Engineer: The binder covers a patch of beta strands and adjoining loops on an aminoglycoside phosphotransferase from Burkholderiales.

The target sequence is MSITALPSPVAREIGTLVQALAARGLVPVHCEQSESFGNFEVGFVRGPLSFSVVRDRGQFHVDRVEREVLEPVGLWRSFSGVRSLELPLLAWVESHAAV

The starting design, a 94-residue minibinder, is SPLSPSQIKFYRKVAIAQLKYLIEEELGEPVEVEADEENPNEILVVRIGDKRVVLDFGGMLKALYGKKEKEAQAKLYKLLLKAAKEAVKKLKAQ

Folding the sequences together gives this model.
């Protein structure tokens, strides 16, 4: 449940985001890497809130959450970098009550 | 509608991590939670040393059928809370 449990390539790409999510009670619960393009999915959970962060061919998006939830908060899109995903994702996470 | 293989895999990982957290909070000691090797979509096993408890994961997944992801995630969390309390009681009884 710590950043040290993530594969090194994944930690290099999103380690800062993982730490920021951990500060807000989100723990990584799984990591799945693809053989191609450096693709991966990392799942996160805090109580009833769960989602994943996906790297797909150099872009990042939030998955496992419906469009109707993500679109109003600016998360229904691909991001060219983890840093541009981070602010809206953290704001959305912070809008949820602690468990 | 039944869940896709991808949804089942995601929910299994969520369930394993949340059960570990919830049970450890209640017991005050580390536990292991893992899917059954032969029936990973049906059975989760909680262990402390020689003690073990079997949980009906297949039943939890069936309760999620037909729900949108937000509702399914909320339902799963409620089921995991119940399962964690049950597991703690059974582990203490051993």
């Amino acid at each position: 449940m710590s950043i040290t449990a993530l594969p090194s390539p994944v930690a290099r790409e999103i380690g800062t985001l993982v730490q920021a999510l951990a500060a807000r009670g989100l723990v990584p619960v799984h990591c799945e890497q693809s053989e191609s393009f450096g693709n991966f999915e990392v799942g996160f959970v805090r109580g009833p809130l769960s989602f994943s962060v996906v790297r797909d061919r150099g872009q990042f998006h939030v998955d496992r959450v419906e469009r109707e939830v993500l679109e109003p908060v600016g998360l229904w899109r691909s991001f060219s970098g983890v840093r541009s995903l981070e602010l809206p994702l953290l704001a959305w996470v912070e809008s949820h009550a602690a468990v | 509608s039944p869940l896709s293989p991808s949804q089942i895999k995601f929910y299994r990982k969520v369930a394993i991590a949340q059960l570990k957290y919830l049970i450890e909070e209640e017991l005050g000691e580390p536990v292991e939670v893992e899917a059954d090797e032969e029936n990973p979509n049906e059975i989760l096993v909680v262990r402390i040393g020689d003690k073990r408890v079997v949980l009906d994961f297949g039943g939890m997944l069936k309760a999620l059928y037909g729900k949108k992801e937000k509702e399914a995630q909320a339902k799963l969390y409620k089921l995991l809370l119940k399962a964690a309390k049950e597991a703690v009681k059974k582990l203490k009884a051993q």

How do they meet?

Analyst: Every structure and outcome here is a computational prediction, and nothing is measured. The binder's helix 1 lies across the target's strands and reaches R64 and G47. Its helix 3 meets the target's G47, P48, S50 and the loop from R64 to E66. Each step is compared with the incumbent, the best design so far, which begins as the starting design.

Engineer: The first step changes the binder's F to H at position 10. What happens?

Analyst: It is computed to be strongly unfavorable. F10, in helix 1, rests against the target's H30, S50, F51 and R64. With histidine, the binder has no reliable placement. A smaller, more polar ring probably covers this patch poorly.

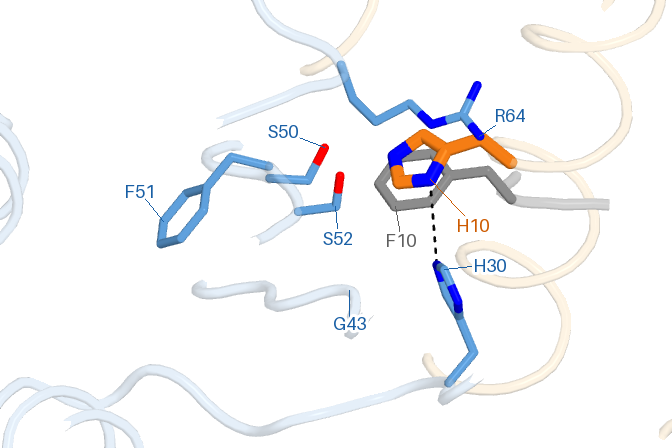
F to H at position 10 near target H30, S50, F51 and R64, with the old side chain gray, the new one orange and target residues blue. Each close-up shows one of several predicted models, with close polar atoms joined by dashes; the text follows the consensus of the predictions, so the two can differ.

Engineer: What about Q to T at position 73?

Analyst: That underperforms in silico. Q73, in helix 3, hydrogen-bonds to the backbone of target S50 and R64 and to the S50 side chain. The threonine variant's position is uncertain, and this short, branched residue likely cannot span those partners.

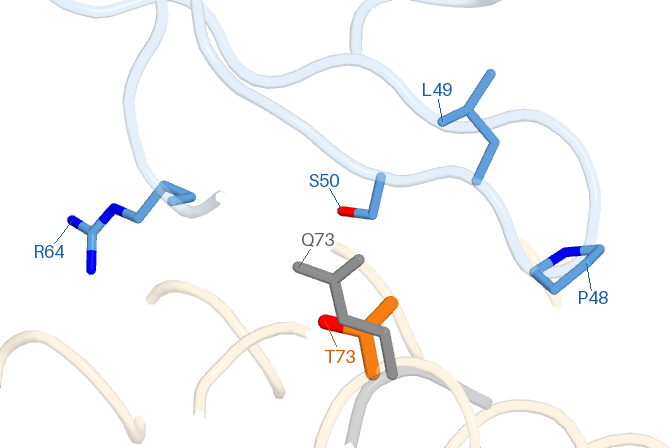
Q to T at position 73, with target S50 and R64.

Engineer: And I to K at position 16?

Analyst: This edit is expected to hurt badly, leaving no dependable model of the complex. I16, in helix 1, has no consistent target contact, so the interface doesn't explain it. A charge here may disturb the binder's own packing.

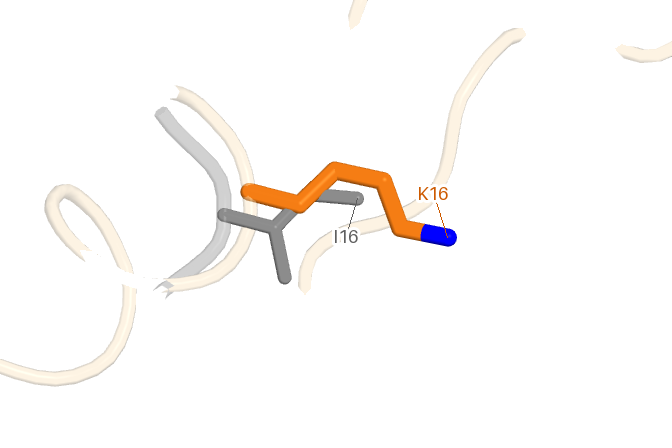
I to K at position 16, with no target residue near enough to draw.

Engineer: How does F to W at position 10 fare?

Analyst: It performs about level with the incumbent in silico, and isn't kept. Tryptophan retains phenylalanine's partners and adds target G43 and S52, while the binder's K70 loses its backbone hydrogen bond to target E66. The patch seems to accept a larger aromatic ring without net gain.

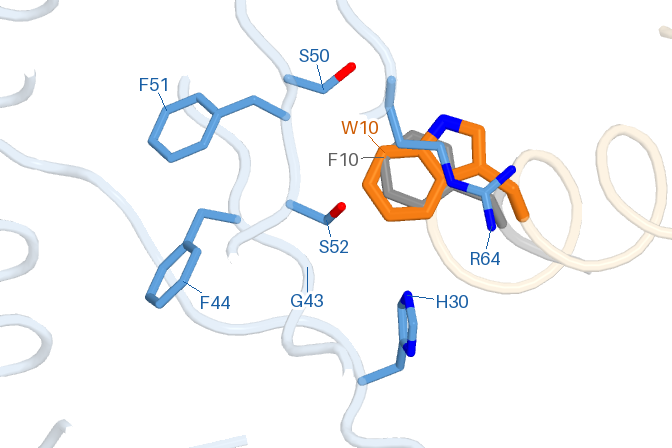
F to W at position 10, among target H30, G43, S50, F51, S52 and R64.

Engineer: Take S to Y at position 6 together with K to Y at position 68.

Analyst: The pair underperforms by a wide margin in silico. In the incumbent, S6 in helix 1 hydrogen-bonds to target R64, and the binder's loop residue K68 only grazes target E66 and E68. The variant cannot be placed reliably, and neither tyrosine can be singled out.

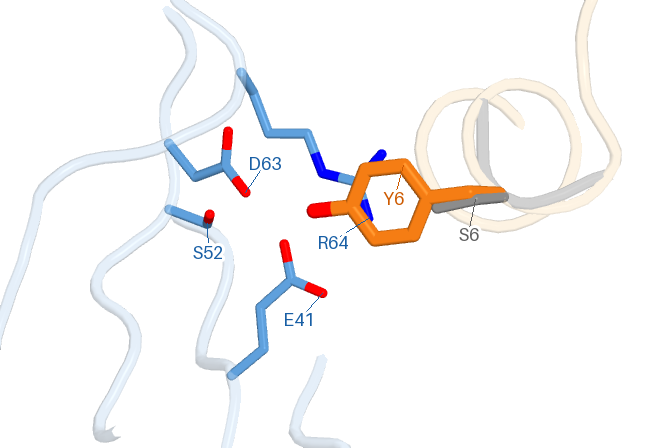
S to Y at position 6, laid onto the earlier design's pose, near target E41, S52, D63 and R64.

Engineer: What does K to T at position 13 do?

Analyst: The edit is computed to be unfavorable. K13, in helix 1, leans against target H30, whereas threonine leaves the binding arrangement unresolved. It may be too short to replace that contact, and its branching suits helices poorly.

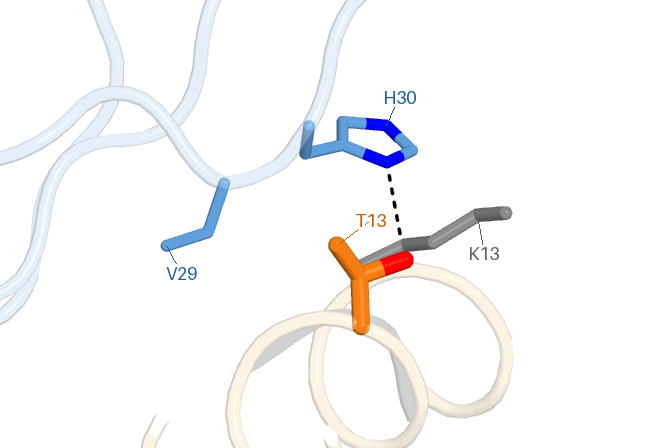
K to T at position 13, beside target V29 and H30.

Engineer: And S to F at position 6?

Analyst: It is expected to hurt greatly, and no trustworthy pose emerges. Phenylalanine lacks the hydroxyl that serine offers target R64, and it may also crowd this polar spot.

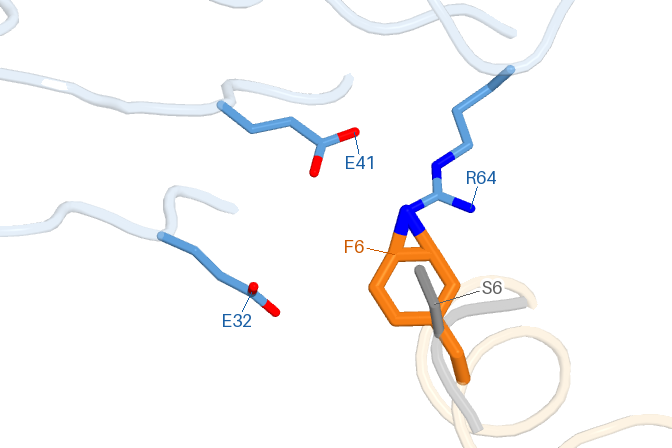
S to F at position 6, near target E32, E41 and R64.

Engineer: What about S to A at position 6?

Analyst: Alanine underperforms heavily in silico, again with an uncertain placement. It adds no bulk and merely removes the hydroxyl, which suggests that the hydrogen bond to target R64 itself matters.

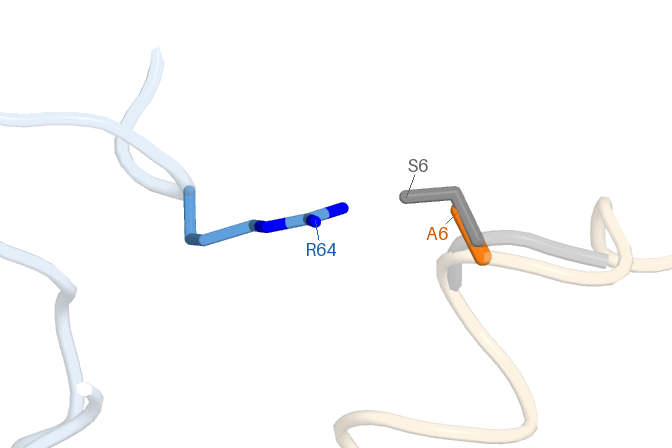
S to A at position 6, beside target R64.

Engineer: The next step combines Q to N at position 18 with A to I at position 74.

Analyst: Together they outperform the incumbent in silico, and both are carried forward. In helix 1, Q18 touches target V45 and hydrogen-bonds to the G47 backbone; the shorter N18 keeps the bond but leaves V45. In helix 3, A74 brushes target P48, while I74 has no lasting target contact. These contacts don't explain the gain, and neither edit can take the credit alone.

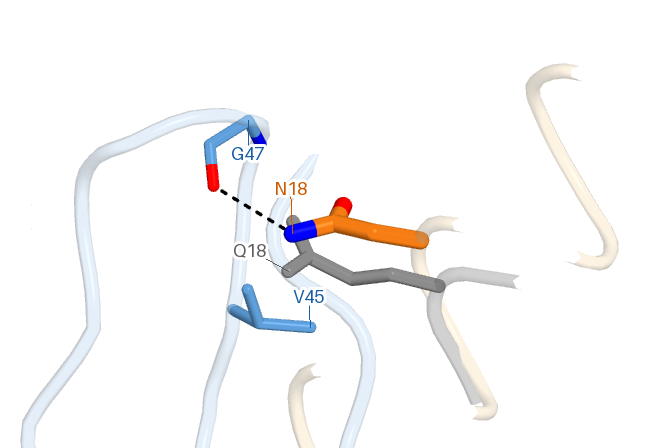
Q to N at position 18, with target V45 and G47.

Engineer: How about K to R at position 68?

Analyst: It is computed to be roughly neutral, so lysine stays. Where K68 skims target E66, arginine settles against it and forms salt bridges with target E66 and E68. Exposed charge pairs compete with water, which may be why these bring no clear benefit.

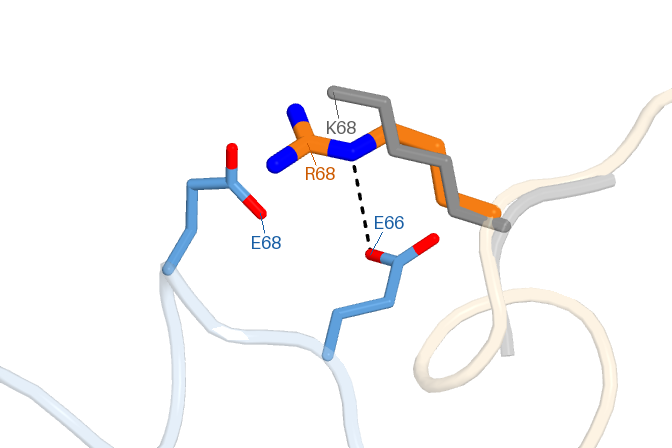
K to R at position 68, with target E66 and E68.

Engineer: Consider A to V at position 17 plus Q to I at position 73.

Analyst: That combination is computed to be highly unfavorable, with no credible docked arrangement. A17, in helix 1, sits against target V29, where valine might crowd. Isoleucine cannot make the side-chain hydrogen bonds of Q73 to target S50 and R64. Either edit, or both, could be responsible.

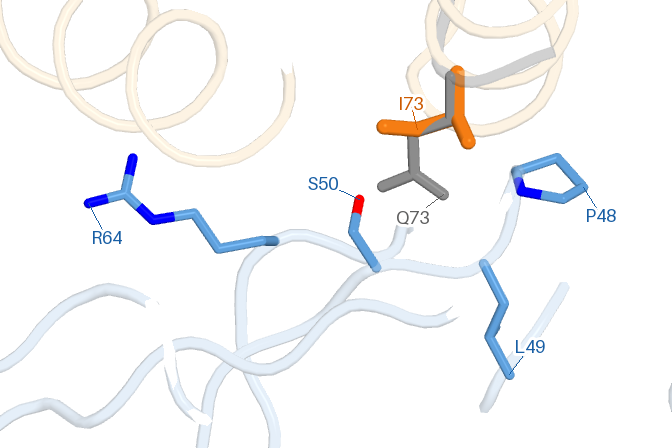
Q to I at position 73, laid onto the earlier design's pose, near target S50 and R64.

Engineer: What comes of K to N at position 13?

Analyst: Asparagine outperforms by a large margin in silico, giving a new incumbent. At this stage K13 simply rests on target V29 and H30. N13 stays against V29 and adds hydrogen bonds to the V29 backbone and to H30. Its compact amide can both donate and accept, and appears to match this strand in a way that lysine and threonine do not.

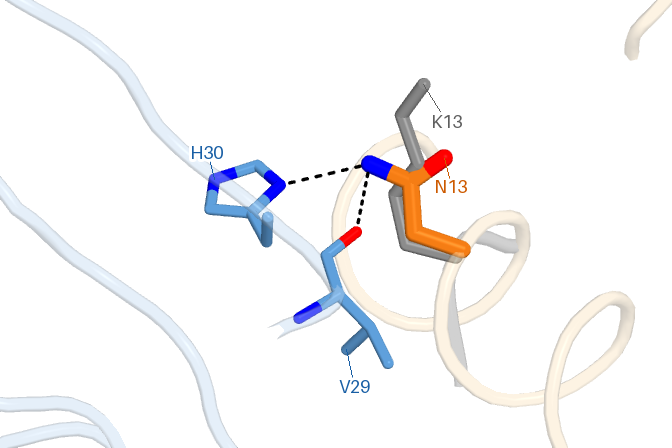
K to N at position 13, with target V29 and H30.

Engineer: And N to F at position 18?

Analyst: Expect it to hurt substantially, on these predictions. N18 lies against target G47 and hydrogen-bonds to its backbone. The phenylalanine variant has no convincing pose, perhaps because a bulky ring cannot supply that bond.

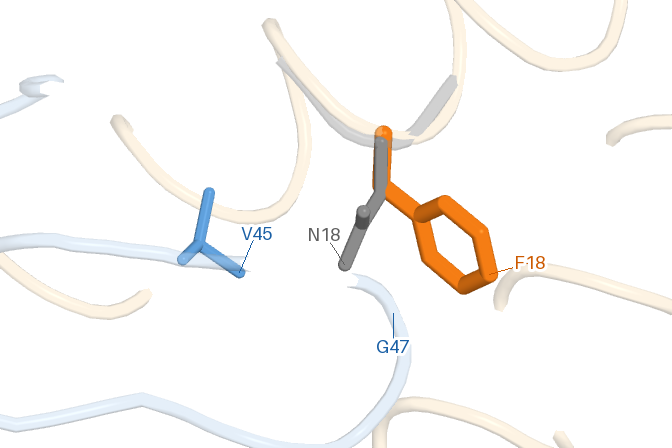
N to F at position 18, laid onto the earlier design's pose, near target V45 and G47.

Engineer: Suppose S to A at position 6 comes with N to Q at position 18.

Analyst: The result is computed to be very unfavorable. A6 hardly reaches target R64, and the hydrogen bond is gone. Q18 keeps the bond to target G47 and regains V45. Elsewhere, the binder's F10 loses target F51, and its N13 loses V29 while leaning onto H30. The alanine edit alone underperforms badly in the starting design, so glutamine's share is unclear.

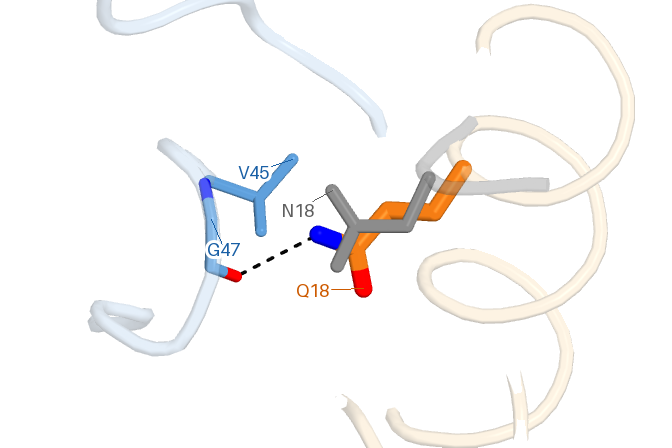
N to Q at position 18, with target V45 and G47.

Engineer: How does S to E at position 6 do?

Analyst: Glutamate underperforms severely in silico. It might seem a natural partner for target R64, but it makes only glancing contact, and no salt bridge replaces serine's hydrogen bond. Side-chain length and direction seem to count for more here than opposite charge.

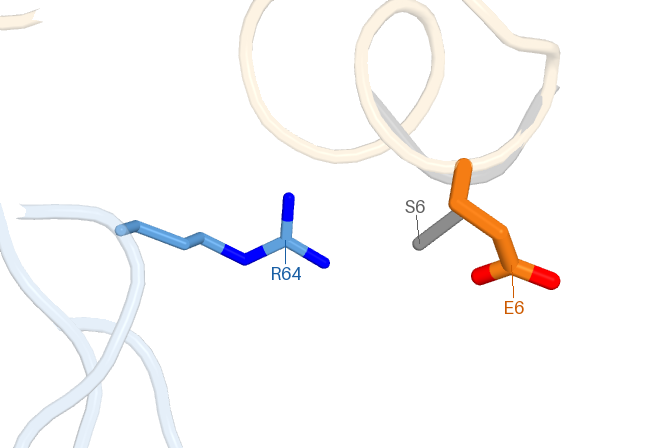
S to E at position 6, beside target R64.

Engineer: What about N to A at position 18?

Analyst: It is expected to hurt a great deal. Alanine gives up the hydrogen bond to the target's G47 backbone and holds no stable target contact. Since both a small and a large nonpolar residue fare poorly, the amide is probably what this position needs.

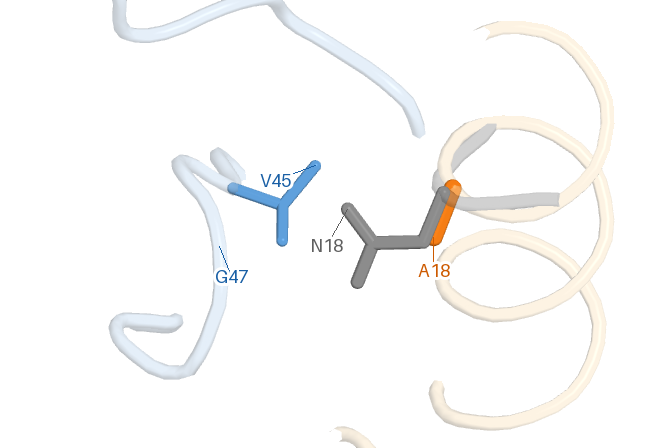
N to A at position 18, near target V45 and G47.

Engineer: And N to L at position 13?

Analyst: Leucine is computed to be sharply unfavorable. It touches target V29 and H30 but makes none of asparagine's hydrogen bonds, and the binder's K9 loses contact with H30. The two side chains have similar shapes, which points to polar bonding as asparagine's advantage.

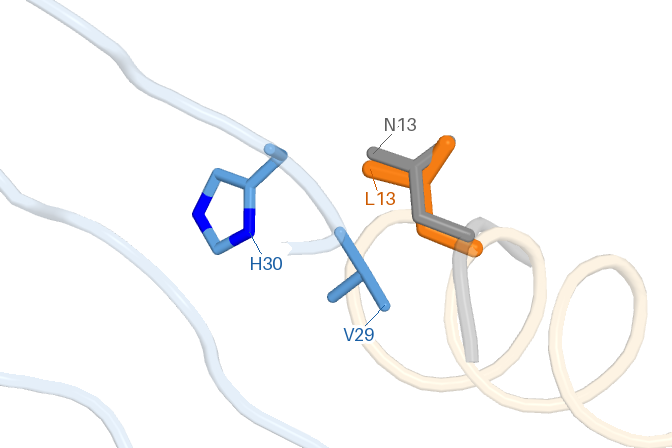
N to L at position 13, with target V29 and H30.

Engineer: What happens with K to R at position 70?

Analyst: This is expected to help, and the variant becomes the incumbent. K70, in helix 3, offers only a hydrogen bond from its own backbone to target E66. Arginine retains that, hydrogen-bonds to the backbone of target P48, and lies against target L49 and V69. Its long chain and flat guanidinium group plausibly let it cover nonpolar surface while reaching a backbone carbonyl.

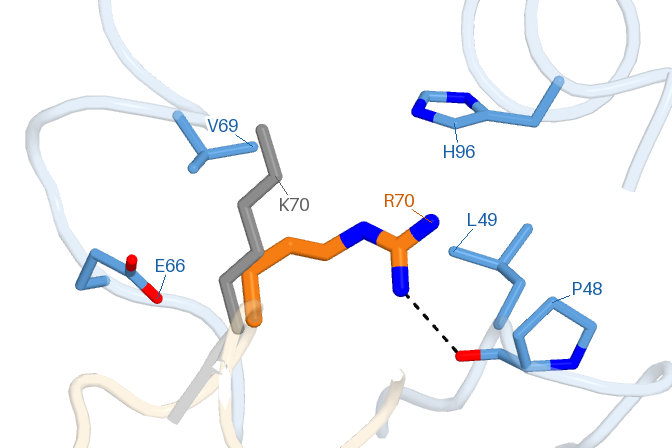
K to R at position 70, among target P48, L49, E66, V69 and H96.

Engineer: Take N to S at position 13 along with R to D at position 70.

Analyst: In silico the pair underperforms dramatically, and neither edit is kept. S13 preserves the hydrogen bonds to target V29 and H30. D70 loses target P48, L49 and V69 and puts a negative charge against target E66. The binder's E69 trades contact with target V65 for E66, and its K9 loses H30. Aspartate is the likelier cause, though the edits aren't separated.

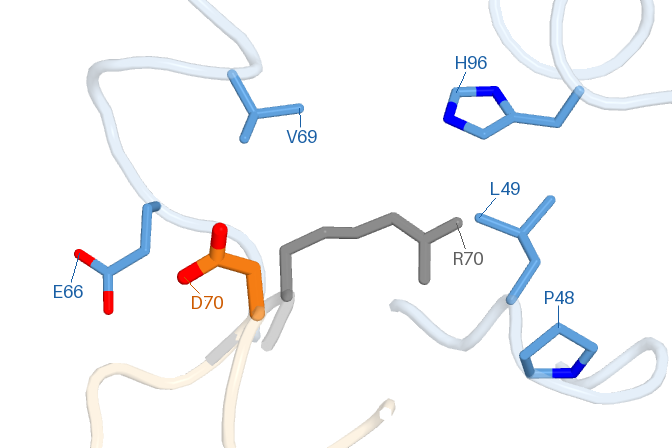
R to D at position 70, among target P48, L49, E66, V69 and H96.

Engineer: Which design is best overall?

Analyst: It is the incumbent carrying K to N at position 13, Q to N at position 18, K to R at position 70 and A to I at position 74. It far outperforms the starting design in silico, and its interface is predicted with confidence.

Its sequence is SPLSPSQIKFYRNVAIANLKYLIEEELGEPVEVEADEENPNEILVVRIGDKRVVLDFGGMLKALYGKKEREAQIKLYKLLLKAAKEAVKKLKAQ

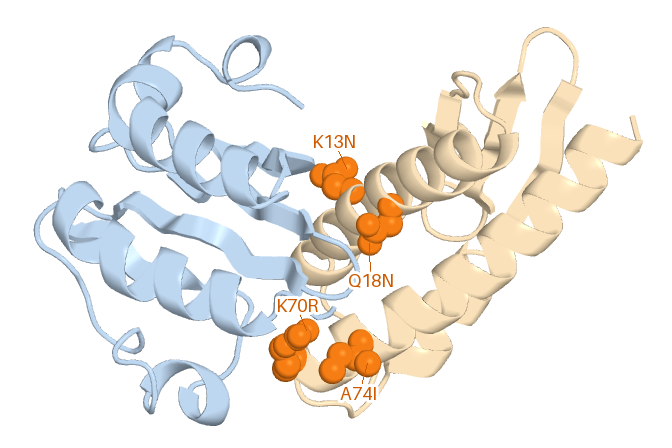
The final complex, with the target pale blue, the binder pale orange and side chains that differ from the start as orange spheres.

Engineer: What does this target want from a binder?

Analyst: The predictions favor well-fitted hydrogen bonds, many to the target's backbone, around an aromatic anchor. In helix 1, that means serine at position 6 for target R64, and phenylalanine or tryptophan at 10 over target H30, S50, F51 and R64. Asparagine is favored at 13 for target V29 and H30, and an amide at 18 for target G47. In helix 3, they favor glutamine at 73 for target S50 and R64, and arginine at 70 for target P48, L49 and V69. The binder's K9, V14, A17, K68, E69 and Y77 complete the modelled interface.

The predictions argue against replacing those hydrogen bonds with nonpolar side chains, and against histidine at 10, lysine at 16, threonine at 13 or 73 and glutamate at 6. Aspartate at 70, beside target E66, is probably best avoided too. Extra contacts alone, including salt bridges from position 68, bring no clear predicted gain.